# Mutations at the interface of a minibinder and a DUF3630 family protein

Target, from Litorilituus sediminis: MREKVVVLSVIDKKSIQSIRLLDDVIVIGWLNTWYQEDIEDLLSVIVSLSNDIEIVEKLIGADRESIRITWQQQFYFVLHFDFYSQSCWIDGEDHHSSNNLPALLDDIMVDRDE

Starting 70-residue minibinder: MSEIIKILEAILEILDIILKPLVEIRKILEKEGAEAEIQDKVELLIIRVIRVKSDIRKIIKELEEKEKKQ

A model of the two together, with the target as the first chain:
């Protein structure tokens, strides 16, 4: 049987299925199953949704899947990836930042529509 | 202090047992097209379990660091 070179799916803004604010977290749904080696690409897509997001550090712990980011150099959030549950979410590092999750959502939703 | 760490590790195992069916429930709800509100509640439960696990891991790490310094 003839095989075709398979073009692997590219992780880009079209890979995002949904972005929703639920209680105190922004939940990001990805269209396809992702693996731990994809996290750097997933992070790049999320950062590309706003000119105001900067990566502060990648938090090394038991899961190695948390990235501390700033928004507008004033608010601090953590982006989480959990491979087992295929969950991806952003929460605030403090109450001040958490109160601004709706504003962050508005900012990243504008760029996603492109 | 070692005993507390063992108990915390056992709690992590219990949380993994709980996480499995929550993930399966989310999968079934999505496949069956359940209402968005129900799917959102299950998503939050999954995230909350994971956050509790993360907090417990931080406590274990702090206790292990203190044991090594003593």
């Amino acid at each position: 049987m003839r095989e075709k070179v398979v073009v692997l799916s590219v992780i880009d803004k079209k890979s995002i299925q949904s972005i929703r604010l639920l209680d105190d977290v922004i939940v990001i749904g990805w269209l396809n199953t992702w693996y731990q080696e994809d996290i750097e690409d997933l992070l790049s897509v999320i950062v590309s949704l706003s000119n105001d997001i900067e990566i502060v550090e990648k938090l090394i712990g038991a899961d190695r899947e948390s990235i501390r980011i700033t928004w507008q150099q004033q608010f601090y959030f953590v982006l989480h990836f959990d491979f087992y549950s295929q969950s991806c979410w952003i929460d605030g590092e403090d109450h001040h930042s958490s109160n601004n999750l709706p504003a962050l959502l508005d900012d990243i939703m504008v760029d996603r529509d492109e | 202090m070692s005993e507390i760490i063992k108990i915390l590790e056992a709690i992590l195992e219990i949380l993994d047992i709980i996480l499995k069916p929550l993930v399966e429930i989310r999968k079934i709800l999505e496949k069956e097209g359940a209402e968005a509100e129900i799917q959102d509640k299950v998503e939050l439960l999954i995230i909350r379990v994971i956050r509790v696990k993360s907090d417990i891991r931080k406590i274990i790490k702090e206790l292990e660091e203190k044991e090594k310094k003593q």

The site spans target strands carrying Arg20, Leu22, Val27, Asp82, Ser87, Trp89 and Asp91, and loops carrying Asp23, Asp24, Tyr84 and Ser85. The binder's first helix lies against Tyr84 and Ser85, while its second crosses the strands. All structures and effects on binding described here come from computation, not experiment. Each trial mutates the incumbent, the best design so far.

## Trial 1

I46V and I50A shrink second-helix residues: Ile46 grazes target Ser85 and Ser87, and Ile50 rests against target Asp82 and Trp89. Predicted affinity is essentially unchanged, and the starting design remains the incumbent. Both replacements keep their partners, and a new salt bridge from binder Lys53 to Asp82 may offset the lost bulk.

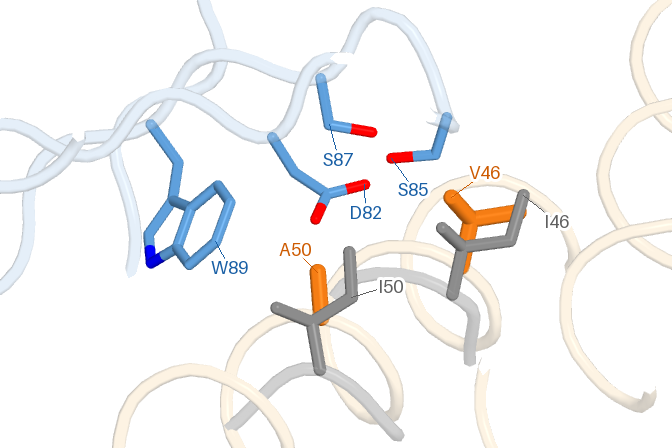
I46V and I50A near target Asp82, Ser85, Ser87 and Trp89, with old side chains gray, new ones orange and target residues blue. The close-ups each come from a single predicted structure, whose polar contacts are dashed; the text counts only contacts that most of the models share.

## Trial 2

I46K accompanies R51F, which replaces an arginine paired with target Asp24 and Asp91. Predicted affinity is much lower, and both are discarded. Lys46 takes a hydrogen bond to the target's Ser85 backbone as binder Arg26 loses its own. Phe51 meets target Val25, Trp89 and Asp91, and its nonpolar ring may suit that carboxylate poorly.

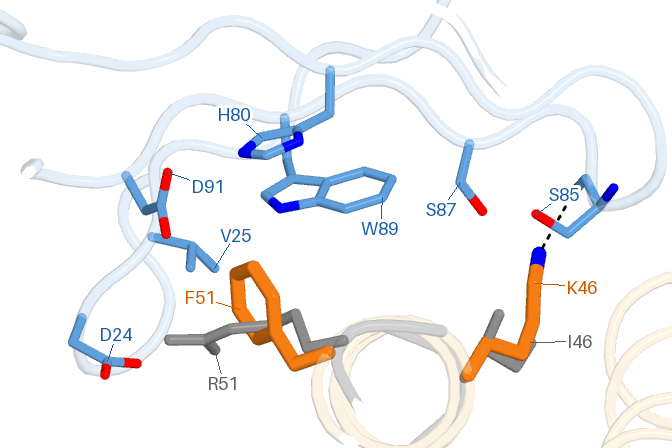
I46K and R51F near target Asp24, Ser85, Trp89 and Asp91.

## Trial 3

R26S removes a first-helix arginine that hydrogen-bonds to target Ser85 and Ser87, while L44K replaces a second-helix leucine against target Leu22 and Asp23. The pair is dropped, with lower predicted affinity. Lys44 gains a salt bridge to Asp23, but Ser26 has no stable partner, probably being too short.

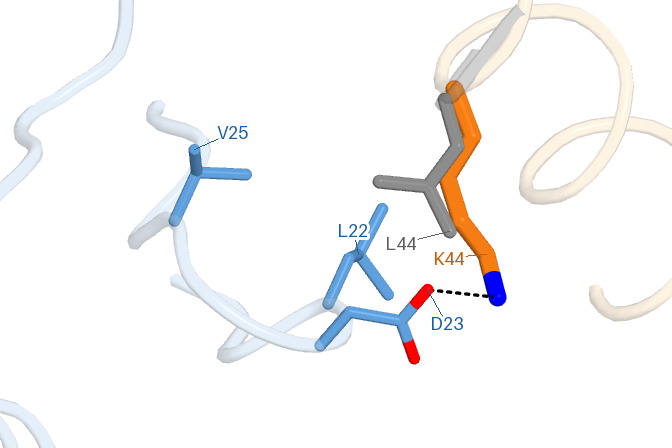
L44K beside target Leu22, Asp23 and Val25.

## Trial 4

D40E lengthens the aspartate that pairs with target Arg20 and touches target Leu22, and L44N changes the nearby leucine. Predicted affinity falls far below the incumbent's. Glu40 keeps the salt bridge and Asn44 hydrogen-bonds to target Asp23, but both leave Leu22, suggesting that covering this hydrophobic residue matters.

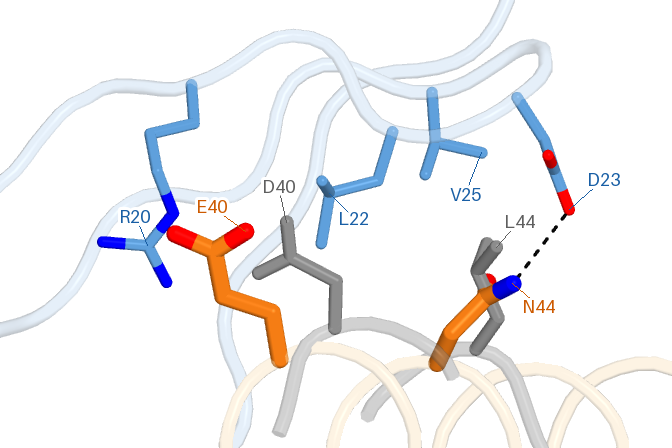
D40E and L44N near target Arg20, Leu22 and Asp23.

## Trial 5

A36Q extends a second-helix alanine that only brushes target Arg20, and I50L reshapes the residue against target Asp82 and Trp89. Predicted affinity is higher, making this the incumbent. Gln36 now lies along Arg20, while Leu50 retains isoleucine's partners. Either the added contact or leucine's greater helix propensity could contribute.

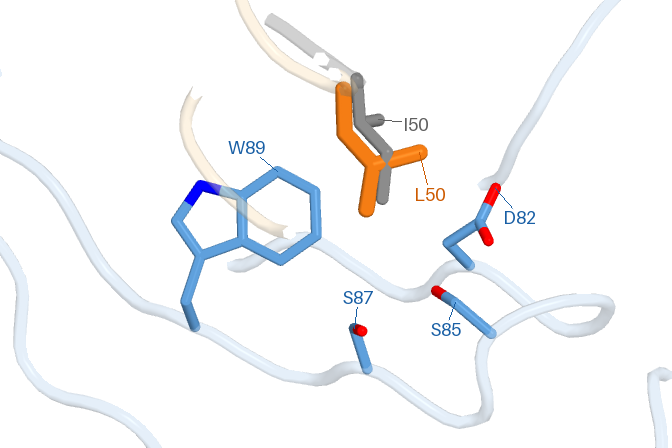
I50L beside target Asp82 and Trp89.

## Trial 6

L19M and L50M put methionines in place of a first-helix leucine against target Tyr84 and the leucine against target Asp82 and Trp89. The result is lower predicted affinity, so both leucines stay. Met50 keeps its partners, but Met19 only skims Tyr84 and Ser85, perhaps because the flexible chain seats less firmly.

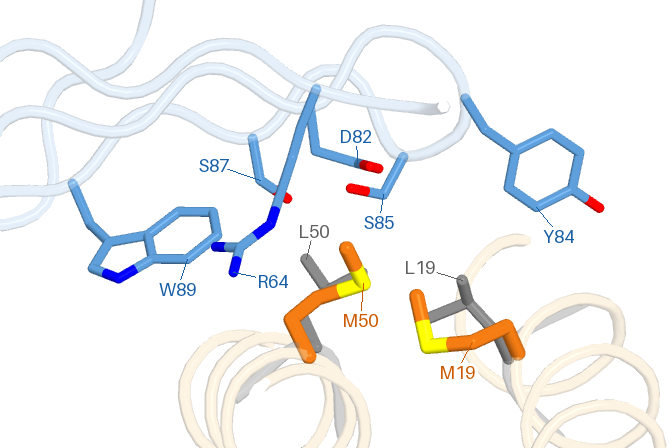
L19M and L50M near target Asp82, Tyr84, Ser85 and Trp89.

## Trial 7

K6R alters a first-helix position away from the target, and R51Q replaces the arginine that pairs with target Asp24 and Asp91 and touches Trp89. With higher predicted affinity, both are carried forward. Arg6 remains out of contact, Gln51 hydrogen-bonds to Asp91, and binder Arg48 now bridges Asp24 as well as Asp23. This redistribution is the likelier cause, although neither mutation is tested alone.

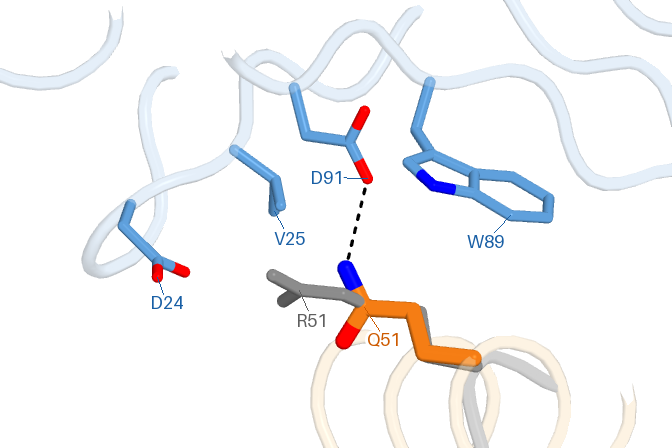
R51Q near target Asp24, Trp89 and Asp91.

## Trial 8

Q36N shortens the glutamine along target Arg20, and L44F enlarges the leucine beside target Asp23. Predicted affinity is far lower, and neither is kept. Asn36 loses Arg20. Phe44 spreads over target Leu22, Asp23 and Val25, but binder Ile47 leaves target Val27, so the ring may disturb neighboring packing.

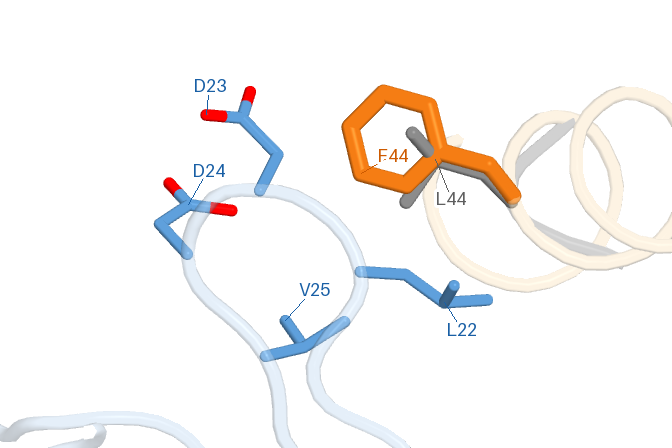
L44F near target Leu22, Asp23 and Val25.

## Trial 9

In the first helix, V23I enlarges a valine touching target Ser85, and E32A removes a glutamate with no target partner. The incumbent stands, as predicted affinity hardly moves. Ile23 also reaches target Tyr84 and Ala32 touches nothing, suggesting that position 23 tolerates extra bulk without needing it.

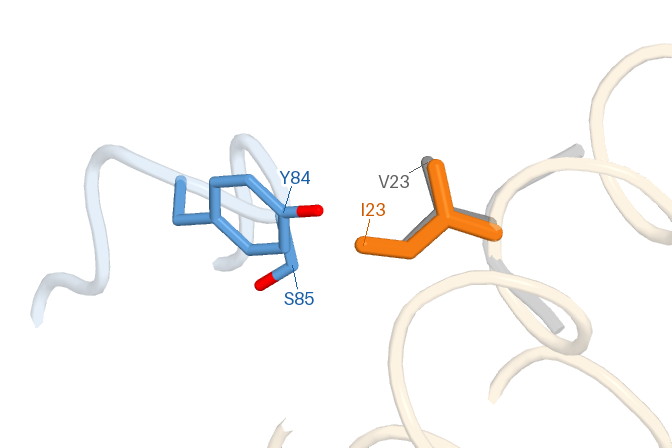
V23I beside target Tyr84 and Ser85.

## Trial 10

E43Y and R48Y replace second-helix charges: Glu43 lies against target Leu22 and Val27, and Arg48 pairs with target Asp23 and Asp24. Much lower predicted affinity rules the pair out. Tyr43 touches target Val27 and Ser87 and hydrogen-bonds to the Cys88 backbone, while Tyr48 hydrogen-bonds to Asp23. These contacts probably cannot replace a positive charge beside the acidic loop.

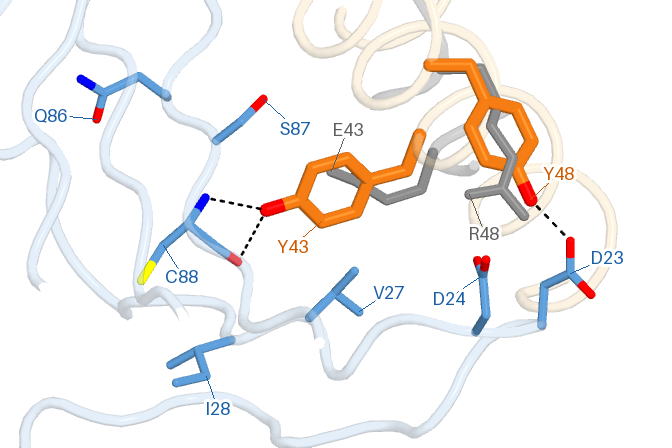
E43Y and R48Y near target Asp23, Asp24, Val27, Ser87 and Cys88.

## Trial 11

K20H changes a first-helix lysine that grazes target Tyr84, and R26K changes the arginine bonded to the target's Ser85 backbone. Predicted affinity is higher, and this design becomes the incumbent. His20 settles against Tyr84, and Lys26 bonds to the backbone of both Ser85 and Gln86, where its amine may fit better. Binder Glu43 also gains a hydrogen bond to target Ser87, although it leaves Leu22 and binder Leu44 leaves Asp23.

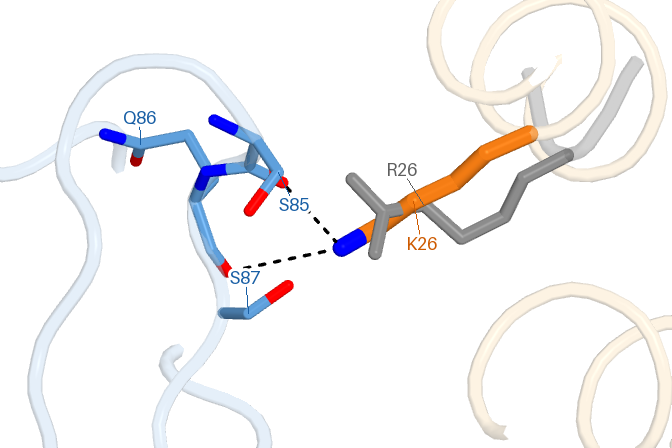
R26K beside target Ser85, Gln86 and Ser87.

## Trial 12

S54G and R57E alter second-helix residues that brush target Asp63 and Ala62, respectively. Predicted affinity is comparable, and neither is adopted. Gly54 grazes target Arg64, while Glu57 forms a salt bridge with it but approaches the like-charged Asp63. Attraction and repulsion may cancel.

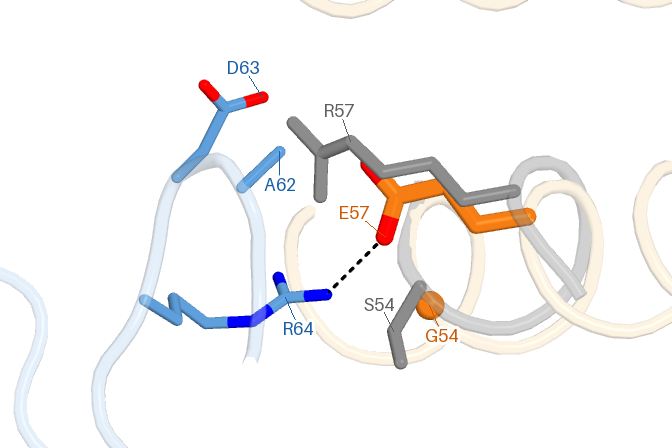
S54G and R57E near target Ala62, Asp63 and Arg64.

## Trial 13

S2R changes a residue remote from the target, and H20E replaces the histidine against target Tyr84. Neither is retained, since predicted affinity stays level. Arg2 finds no partner and Glu20 only skims Tyr84, so the histidine's contact appears dispensable.

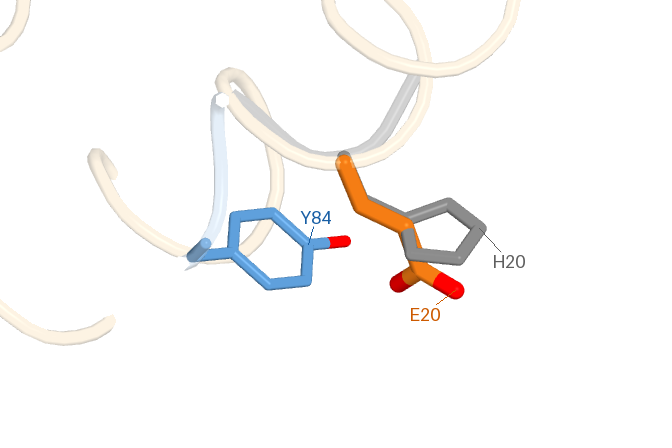
H20E beside target Tyr84.

## Trial 14

K26T replaces the lysine bonded to the target's Ser85 and Gln86 backbone, and D40I the aspartate paired with target Arg20. Predicted affinity is far lower, leaving the incumbent in place. Thr26 makes no lasting contact, and Ile40 keeps target Leu22 but cannot form the salt bridge. Losing either polar anchor could be responsible.

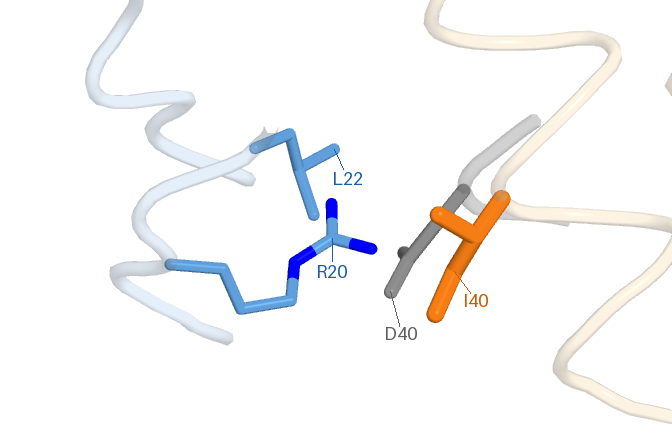
D40I beside target Arg20 and Leu22.

## Trial 15

E43P removes the glutamate contacting target Val27 and Ser87, and L50H replaces the leucine against target Asp82 and Trp89. The design is set aside with much lower predicted affinity. His50 keeps those partners and hydrogen-bonds to target Asp82 and Ser85, but Pro43 loses its contacts and, lacking a backbone NH, may distort the helix.

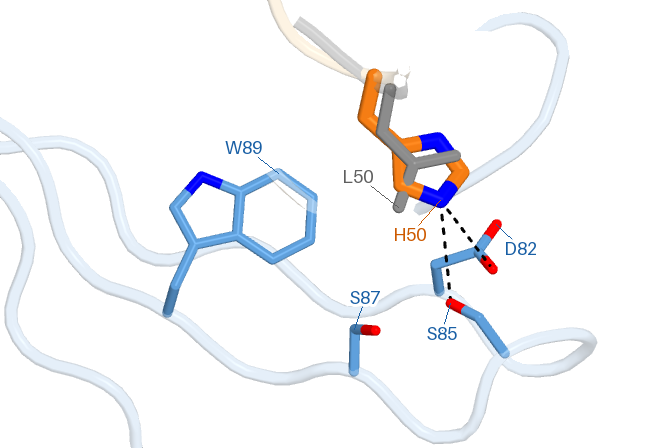
L50H near target Asp82, Ser85 and Trp89.

## Trial 16

L50V shortens the same leucine, and Q51L replaces the glutamine bonded to target Asp91. Predicted affinity comes out lower, and both are rejected. Val50 still meets target Asp82 and Trp89, while Leu51 trades the hydrogen bond for contact with Trp89. As with Phe51, leaving Asp91 without this polar partner plausibly carries a cost.

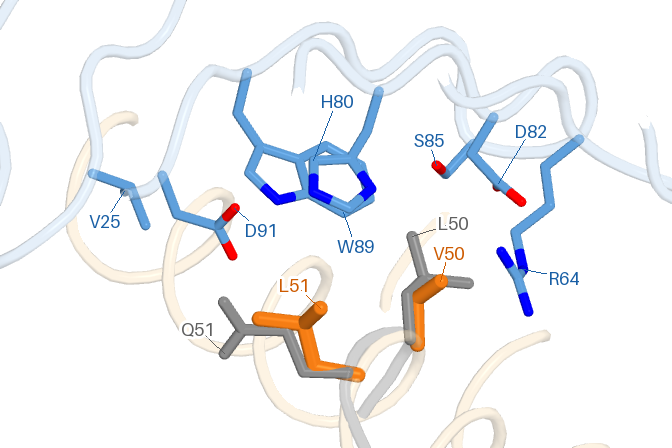
L50V and Q51L near target Asp82, Trp89 and Asp91.

## Trial 17

D40T neutralizes the aspartate paired with target Arg20, and L50Y enlarges the leucine against target Asp82 and Trp89. Predicted affinity is markedly lower, so the incumbent holds. Thr40 retains target Leu22 but offers Arg20 only a hydrogen bond, and Tyr50 adds one to Asp82. The lost charge, the bulky ring or both may be responsible.

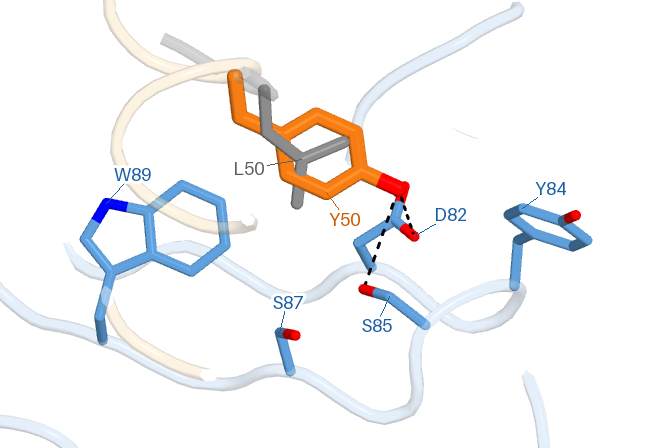
L50Y near target Asp82 and Trp89.

## The final design and the target's preferences

The best design comes from trial 11 and carries K6R, K20H, R26K, A36Q, I50L and R51Q. Its modelled interface is confident, and its predicted affinity is far higher than the starting design's.

Final sequence: MSEIIRILEAILEILDIILHPLVEIKKILEKEGAEQEIQDKVELLIIRVLQVKSDIRKIIKELEEKEKKQ

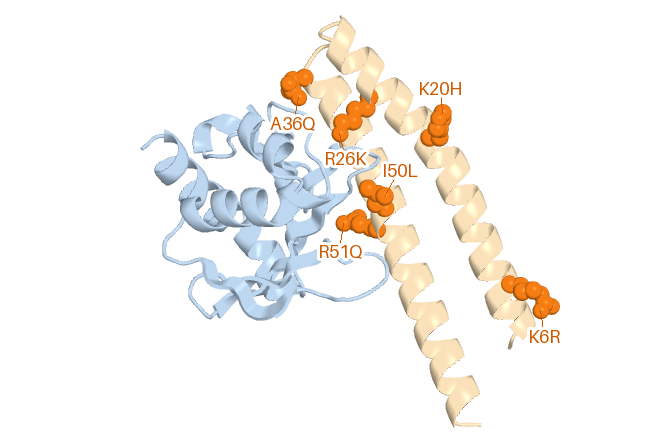
The final complex, with the target pale blue, the binder pale orange and side chains that differ from the start as orange spheres.

Because mutations come in pairs, preferences at single positions are inferences. On the binder's first helix, the predictions favor Leu19 and a small aliphatic residue at 23 against target Tyr84 and Ser85, with a long, basic donor at 26 reaching the Ser85 and Gln86 backbone. Position 20 is more permissive.

On the second helix, they favor Gln36 and Asp40 at target Arg20, Glu43 at Val27 and Ser87, and Arg48 at Asp23 and Asp24. Binder Ile47 and Leu50 supply aliphatic cover for target Trp89, while Gln51 provides a polar partner for Asp91. Leucine remains preferred at 44, although its final contacts do not explain why.

The predictions argue against replacing Asp40, short side chains at 26, nonpolar residues at 51, proline at 43, and aromatic rings at 43, 44, 48 or 50, even where these add hydrogen bonds or packing.